Researcher: What surface does this minibinder cover?

Modeller: A mostly helical face of a Tsi6 family immunity protein from Gammaproteobacteria, where aromatic side chains lie among charged ones. All structures and outcomes here are computed, so experiments might show something different.

Researcher: The target sequence is: MEVMTQENVKIDICNQAIETLKLNRSVLQPQLFDSIEKQLEWLISYFEGTSNERSKLFELTFGHYAAREIDPRERDLVDALNKAFYVAVQTRRGLKLELSELGIDS

The 91-residue starting binder is: SEEFERAERKFEAYYKGGGKFSEEPVKDRKEIVKEYDEKLGKALKLVPDDKEILKKAKEARKFVKKLVKKGYYNEAADFYWLILFKIKRRL

Predicted complex (target, then binder):
């Protein structure tokens, strides 16, 4: 039960992040958008099992871009990217998600 | 845990042993961790009176500073980011 919830949450959070990113293309410089999109696409492929290069989890930087480059007034975009980056960081640390950190109550 | 430790050693070797991470970042990961430590210091002054959260955050900060001294800049950036992520939810 909890394992299924964890993996479903990882995929859902990353899908929501890339959707939110695409909806907000105009507020980002093209190079920044491209970098974040490619990183999220890879991360989704990792959780879907079409990529298995665990070491590439440590090359993901998009959450640091959100913290440094994106206007914090872009709340929906920043929130979506932060949630996806939390998922990435917990995954590369080998830890489960704390769902409350993602705003998920049951 | 073994996978995490193995990845950490590869990451360290990649950066210190002349491996290439990316052509793209102009700013050094060293600069990122300095910025995060400054942000964390400011954020800790704004957190509501919750002594347990403040104690844990300060202990985590000490650990992250040890990572920086060992040259684990990307792991330290992640840890600083996580601390800030959890603290911002309390602000």
């Amino acid at each position: 039960m909890e394992v299924m919830t964890q993996e479903n949450v990882k995929i859902d959070i990353c899908n929501q992040a890339i959707e939110t990113l695409k909806l907000n293309r105009s507020v980002l410089q093209p190079q920044l958008f491209d970098s974040i999109e490619k990183q999220l696409e890879w991360l989704i492929s990792y959780f879907e099992g079409t990529s298995n290069e665990r070491s590439k989890l440590f090359e993901l930087t998009f959450g640091h871009y959100a913290a440094r480059e994106i206007d914090p007034r872009e709340r929906d975009l920043v929130d979506a990217l932060n949630k996806a980056f939390y998922v990435a960081v917990q995954t590369r640390r080998g830890l489960k998600l704390e769902l409350s950190e993602l705003g998920i109550d049951s | 845990s073994e996978e995490f430790e193995r990845a950490e050693r590869k990451f360290e070797a990649y950066y210190k042993g002349g491996g290439k991470f990316s052509e793209e970042p102009v700013k050094d990961r060293k600069e990122i961790v300095k910025e995060y430590d400054e942000k964390l210091g400011k954020a800790l002054k704004l957190v509501p009176d919750d002594k347990e959260i403040l104690k844990k955050a300060k202990e985590a900060r000490k650990f992250v500073k040890k990572l920086v001294k060992k040259g684990y800049y990307n792991e330290a950036a992640d840890f600083y980011w996580l601390i800030l992520f959890k603290i911002k939810r309390r602000l």

Call the best design so far the parent. What does F21K do to affinity?

Modeller: It lowers predicted affinity. Phe21, in a binder loop, rests against target Glu59. Lysine could pair with that acid but finds no lasting partner, suggesting that the ring's packing matters more.

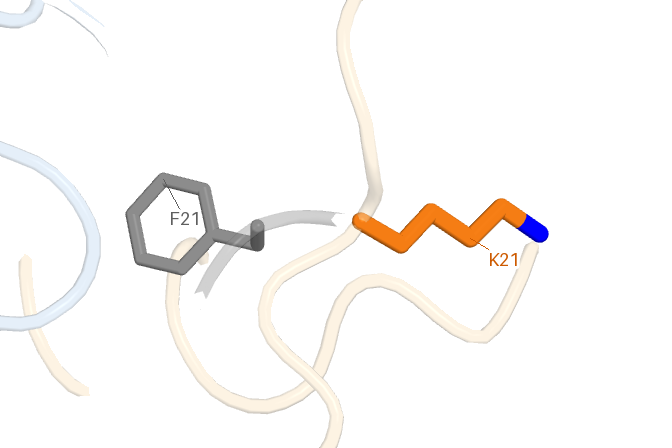
F21K is shown with the old side chain gray and the new one orange; target residues, blue in close-ups, are too distant to appear. Dashes in these pictures mark polar contacts in a single prediction; only those that persist from model to model count as bonds in the text.

Researcher: Can you tell me how binding shifts, if at all, with A77G?

Modeller: It shifts sharply downward in the prediction. Glycine loses the light contact between binder Ala77, in helix 4, and target His64. The binder moves, and its Trp81 also leaves His64. Glycine may both remove support and loosen the helix.

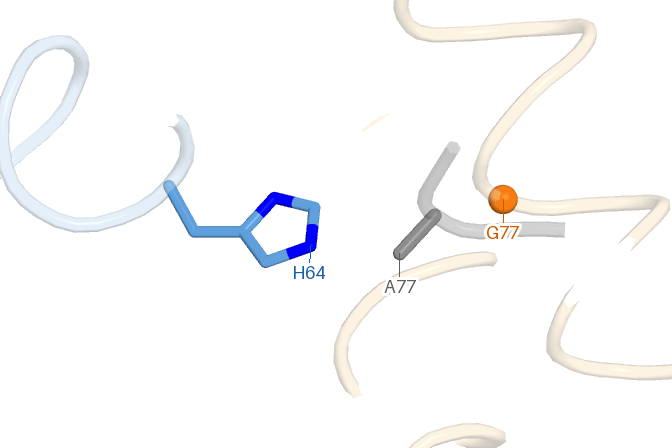
A77G is shown with target His64.

Researcher: True or false: E24L and the parent bind about equally.

Modeller: False; it is predicted to bind worse. Glu24, in binder helix 2, grazes target Ser35 and Tyr65, while leucine holds neither. In the altered pose, binder Trp81 gains a hydrogen bond to target Gly63's backbone, but binder Leu82 leaves target Arg93, perhaps a poor trade.

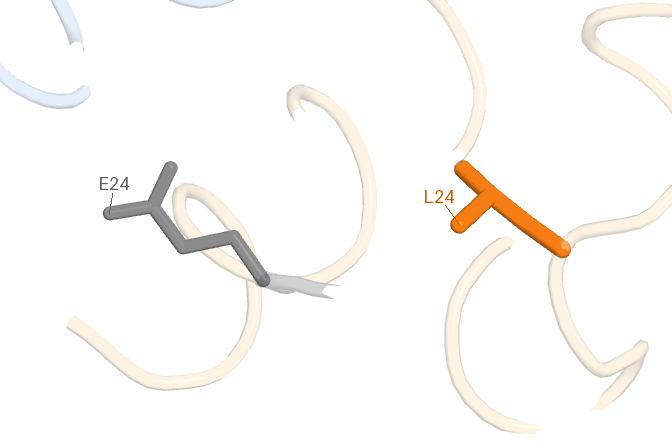
E24L is shown with the old binder overlaid on the new pose.

Researcher: Which binds more strongly, F11L/E35W/A77T or the parent?

Modeller: The parent, by a wide predicted margin. Position 11, in binder helix 1, loses target Phe58, and binder Trp35 replaces a salt bridge to target Arg68 with packing. Binder Thr77 still only brushes target His64. The pose moves, and no single substitution can be blamed.

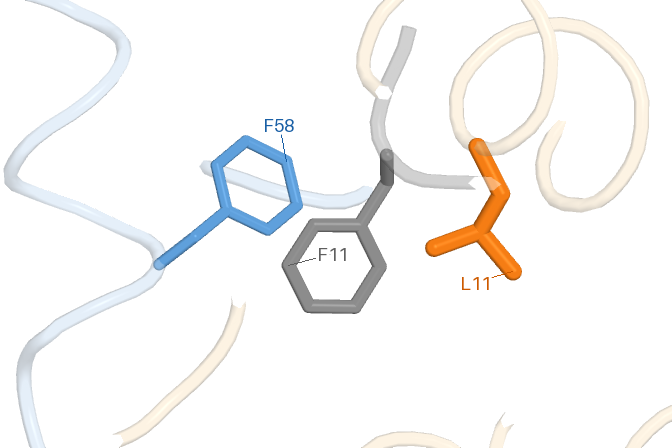
F11L is shown with target Phe58, the old binder overlaid on the new pose.

Researcher: What does W81F do to affinity?

Modeller: It raises predicted affinity greatly, and this design becomes the parent. The smaller helix 4 ring gives up target His64 but keeps target Asn82, Phe85 and Tyr86. Binder Phe21, Ile32 and Lys39 gain packing against target Phe58, His64 and Ala67, respectively. Although binder Arg89 loses a hydrogen bond, less bulk seems to let the surfaces settle together.

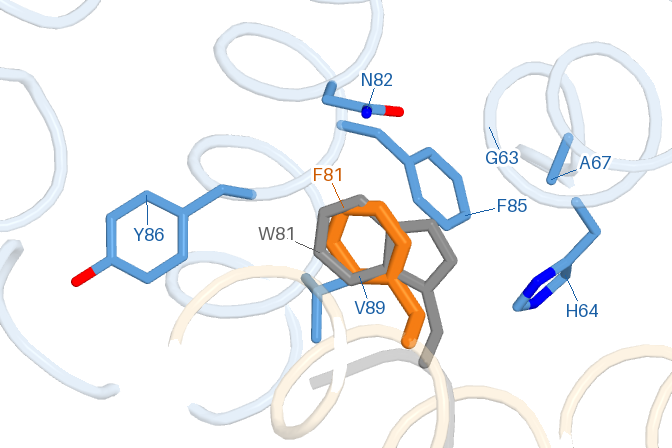
W81F is shown with target residues including His64, Asn82, Phe85 and Tyr86.

Researcher: How does binding shift, if at all, with K39R?

Modeller: Predicted binding falls steeply. Lys39, in binder helix 2, lies against target Ala67 and hydrogen-bonds to its backbone. Arginine hardly reaches it, and binder Asp28 loses packing with target Tyr65. The charge is unchanged, so the broader tip may fit this parent poorly.

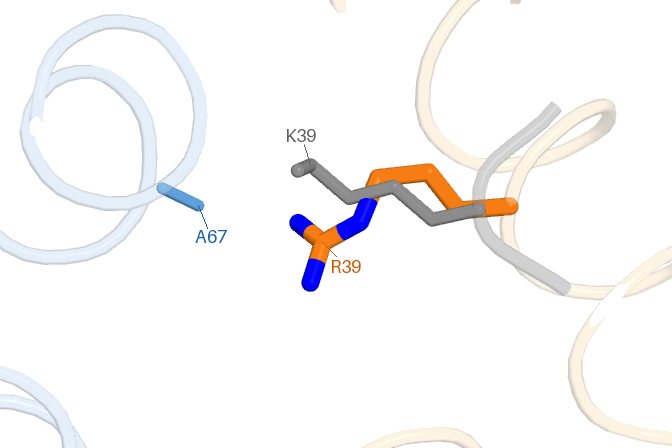
K39R is shown with target Ala67.

Researcher: True or false: L82E binds about as well as the parent.

Modeller: False; modelled binding is weaker. Leu82, in binder helix 4, nestles against target Tyr86, Val89 and Arg93. Glutamate offers only a salt bridge to Arg93. New salt bridges also form elsewhere, but apparently cannot replace the nonpolar packing.

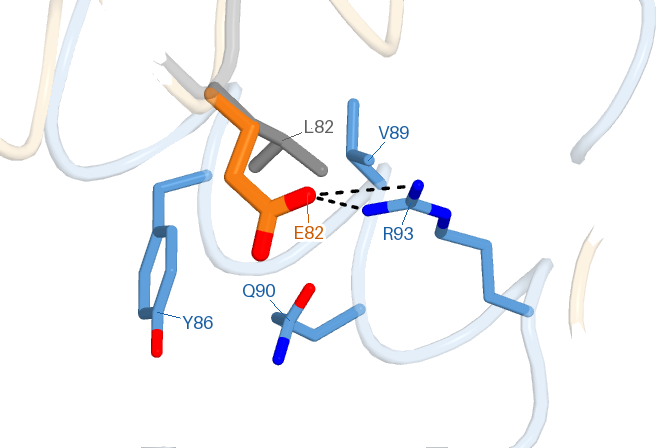
L82E is shown with target Tyr86, Val89, Gln90 and Arg93.

Researcher: How does D28Y rank against the parent?

Modeller: The parent is predicted to be stronger. Asp28, in binder helix 2, hydrogen-bonds to target Tyr65 and pairs with target Arg68. Tyrosine keeps only the packing against Tyr65, and the binder shifts. The acid's polar bonds probably matter more than added surface.

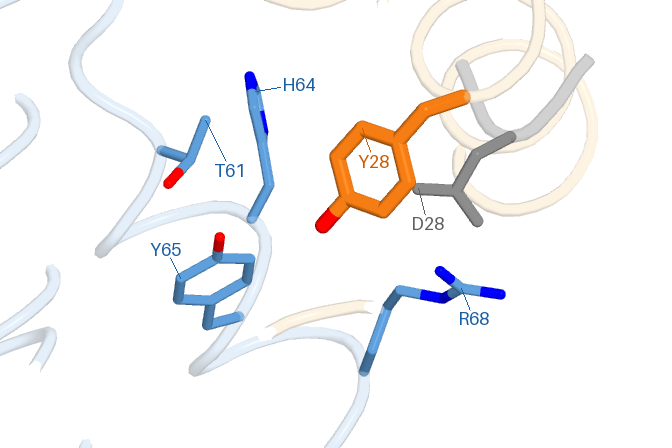
D28Y is shown with target Thr61, His64, Tyr65 and Arg68.

Researcher: What does E31W/D78S/F81V do to affinity?

Modeller: It lowers computed affinity greatly. Binder Trp31 gains packing against target Arg68. However, binder Ser78 loses target His64 and Val89, and trades the salt bridge with target Arg92 for a hydrogen bond. Binder Val81 reaches His64 but loses target Asn82 and Tyr86. The pose changes, and the helix 4 losses are plausible causes, though neither is isolated.

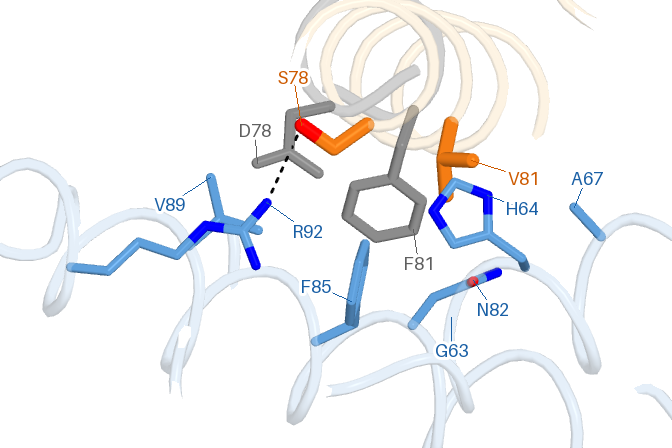
F81V and D78S are shown with target residues including His64, Phe85 and Arg92.

Researcher: Does binding shift with R29H?

Modeller: Not meaningfully in the prediction, so the parent stays. This helix 2 position skims target Thr61 and Tyr65 as arginine, and Thr61 and His64 as histidine. Neither seems to contribute much.

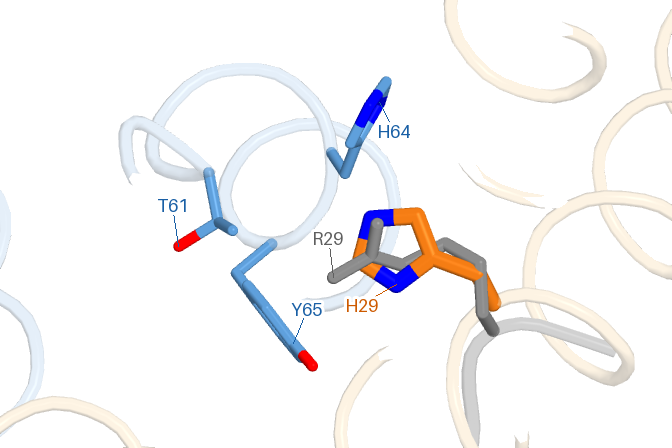
R29H is shown with target Thr61, His64 and Tyr65.

Researcher: True or false: A7E/R29L/F79T and the parent bind about equally.

Modeller: False; it is predicted to bind better, and all three substitutions carry forward. Binder Thr79, in helix 4, hydrogen-bonds to target Arg93, where the parent's phenylalanine has no stable contact. Binder positions 7 and 29 lose only faint contacts. The pose shifts, and binder Asn74 bonds to target Phe58's backbone. These bonds may explain the gain, but credit belongs to the set.

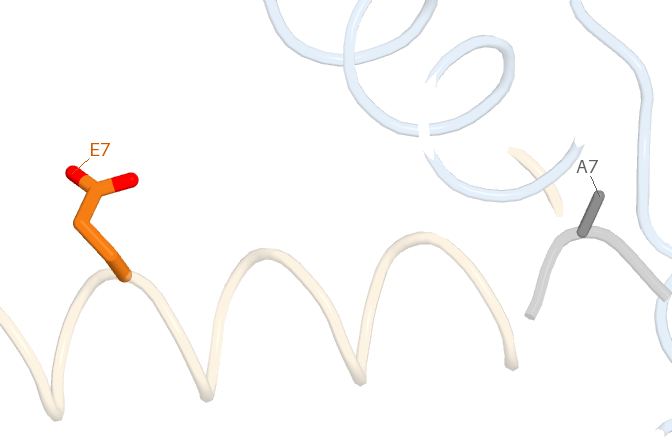
A7E is shown with the old binder overlaid on the new pose.

Researcher: Which is stronger, F21I/E31M/K39D or the parent?

Modeller: The parent, as modelled. Its Phe21 now lies against target Gln31, Leu32 and Tyr65, all lost with isoleucine. Binder Asp39 cannot donate lysine's hydrogen bond to target Ala67, while binder Met31 remains marginal beside target Arg68. The binder also moves, breaking its Asp28 salt bridge. Any of these losses could contribute.

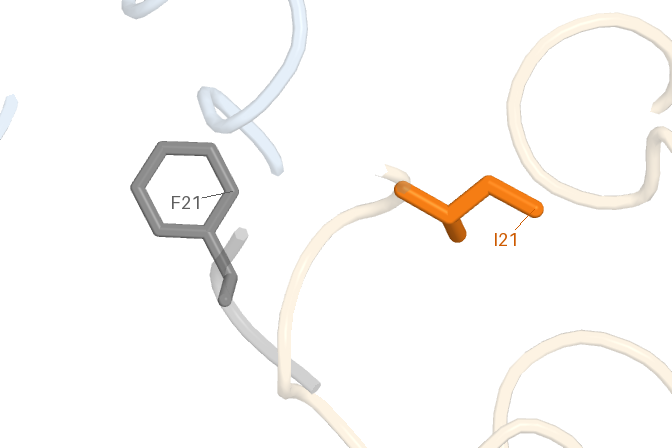
F21I is shown with the old binder overlaid on the new pose.

Researcher: What does P25K do to affinity?

Modeller: It raises predicted affinity, giving a new parent. The helix 2 proline has no lasting target contact, and lysine merely grazes target Thr61 and Tyr65. The benefit may be indirect: the pose shifts and binder Glu7 forms a salt bridge with target Arg93, although binder Lys10 nears the similarly charged target Arg54.

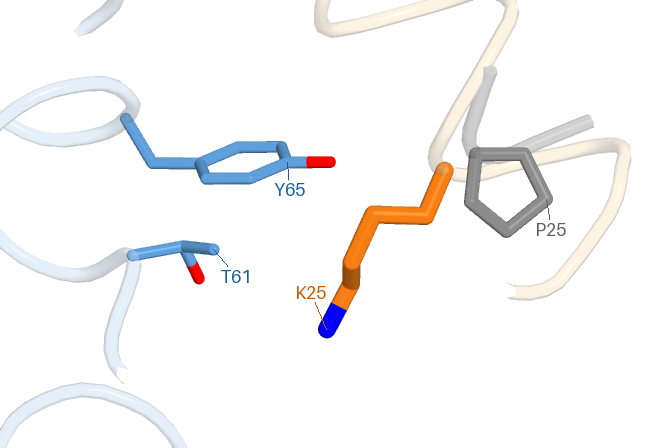
P25K is shown with target Thr61 and Tyr65.

Researcher: Can you say how binding shifts, if at all, with N74D?

Modeller: Downward, in the model. Asn74, in binder helix 4, hydrogen-bonds to target His64 and the backbones of target Phe58 and Leu60. Aspartate keeps none of these bonds, probably because it lacks the amide hydrogens that backbone carbonyls accept.

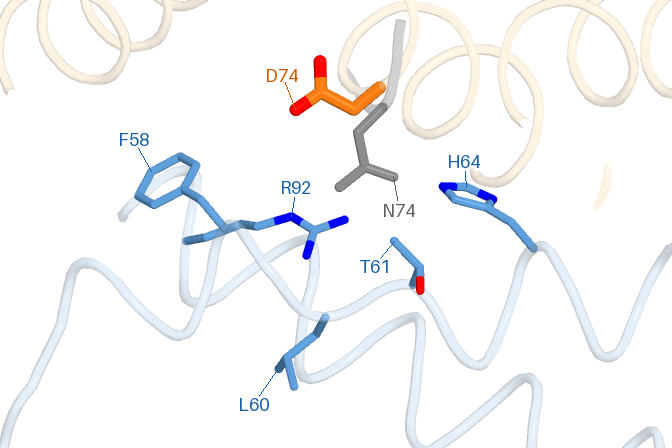
N74D is shown with target residues including Phe58, Leu60 and His64.

Researcher: True or false: E3D/F11Y/N74D roughly matches the parent.

Modeller: False; expected binding is weaker. Binder Tyr11 keeps its packing and adds a hydrogen bond to target Arg93, but the shorter binder Asp3 loses target Leu95. Binder Asp74 again lacks asparagine's bonds and, given its result alone, likely contributes.

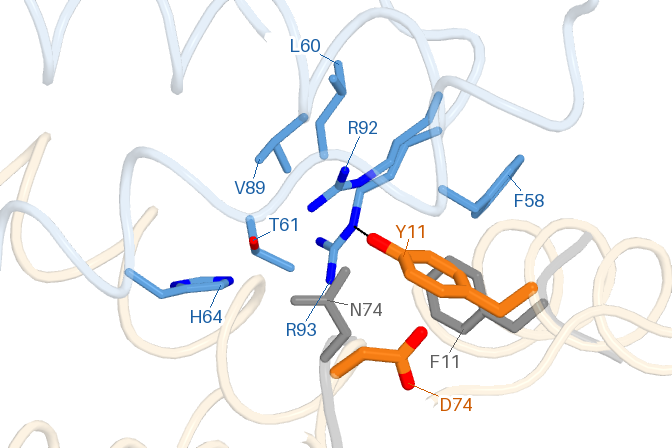
F11Y and N74D are shown with target residues including Phe58, His64 and Arg93.

Researcher: Rank F4E/F21L/N74D against the parent.

Modeller: The parent has stronger predicted binding. Binder position 4 has no stable target contact either way, binder Leu21 loses the ring's current contact with target Glu59, and binder Asp74 forfeits the same bonds. The latter two are likelier causes.

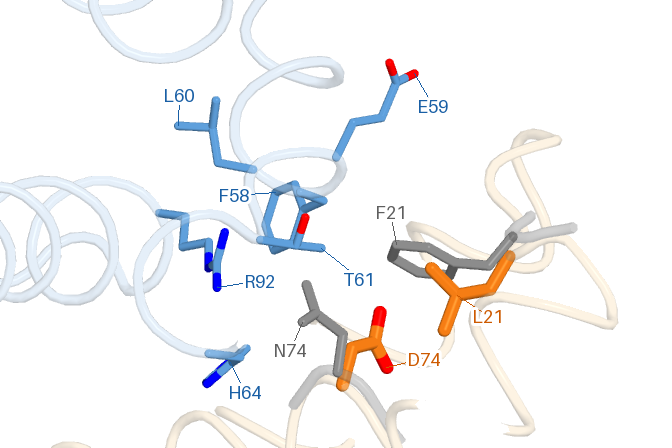
N74D and F21L are shown with target residues including Phe58, Glu59 and His64, the old binder overlaid on the new pose.

Researcher: What does K10N/F11Q/K39R do to affinity?

Modeller: It lowers predicted affinity. Binder Asn10 escapes target Arg54's like charge and bonds to target Arg92's backbone, but both helix 1 positions lose packing against target Arg93, and binder Gln11 only brushes target Phe58. Binder Arg39 keeps the bond to target Ala67 here, so lost helix 1 packing may matter more.

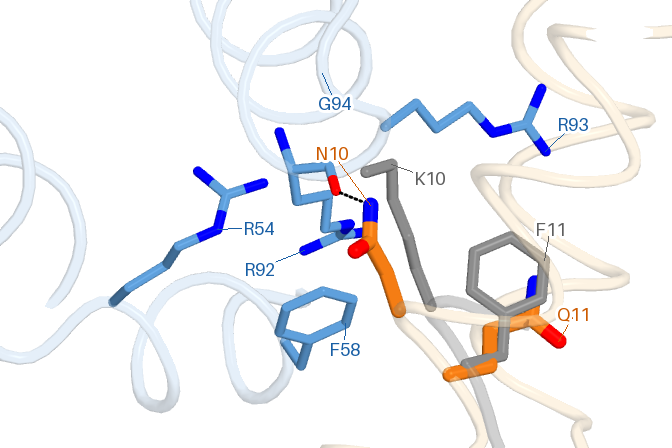
K10N and F11Q are shown with target residues including Arg54, Phe58, Arg92 and Arg93.

Researcher: Which design is best overall?

Modeller: The one carrying A7E/P25K/R29L/F79T/W81F. It is predicted to bind far better than the start, with a confidently modelled interface.

Its sequence is: SEEFEREERKFEAYYKGGGKFSEEKVKDLKEIVKEYDEKLGKALKLVPDDKEILKKAKEARKFVKKLVKKGYYNEAADTYFLILFKIKRRL

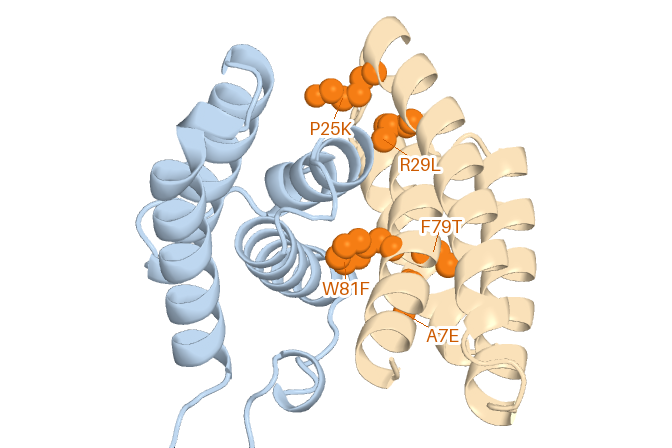
The final complex shows the target in pale blue, the binder in pale orange, and side chains differing from the start as orange spheres.

Researcher: What does this target want from a binder?

Modeller: The predictions favor well-fitted nonpolar side chains on binder helix 4: Phe81, Leu82 and Phe85 around target Tyr86, and Ala77 against target His64. Nearby, they favor an amide at binder 74 for the target backbone, an acid at binder 78 for target His64 and Arg92, and binder Thr79 and Glu7 meeting target Arg93.

Elsewhere on the binder, they favor aromatic rings at 11 and 21 for target Phe58 and Glu59, acids at 28 and 35 for target Arg68, lysine at 39 for target Ala67, and lysine over proline at 25. The evidence for binder positions 7, 11, 35, 78 and 79 comes only from contacts and combined substitutions.

They disfavor tryptophan's bulk at binder 81, glycine at 77, acids at 74 or 82, lysine at 21, leucine at 24, tyrosine at 28 and arginine at 39.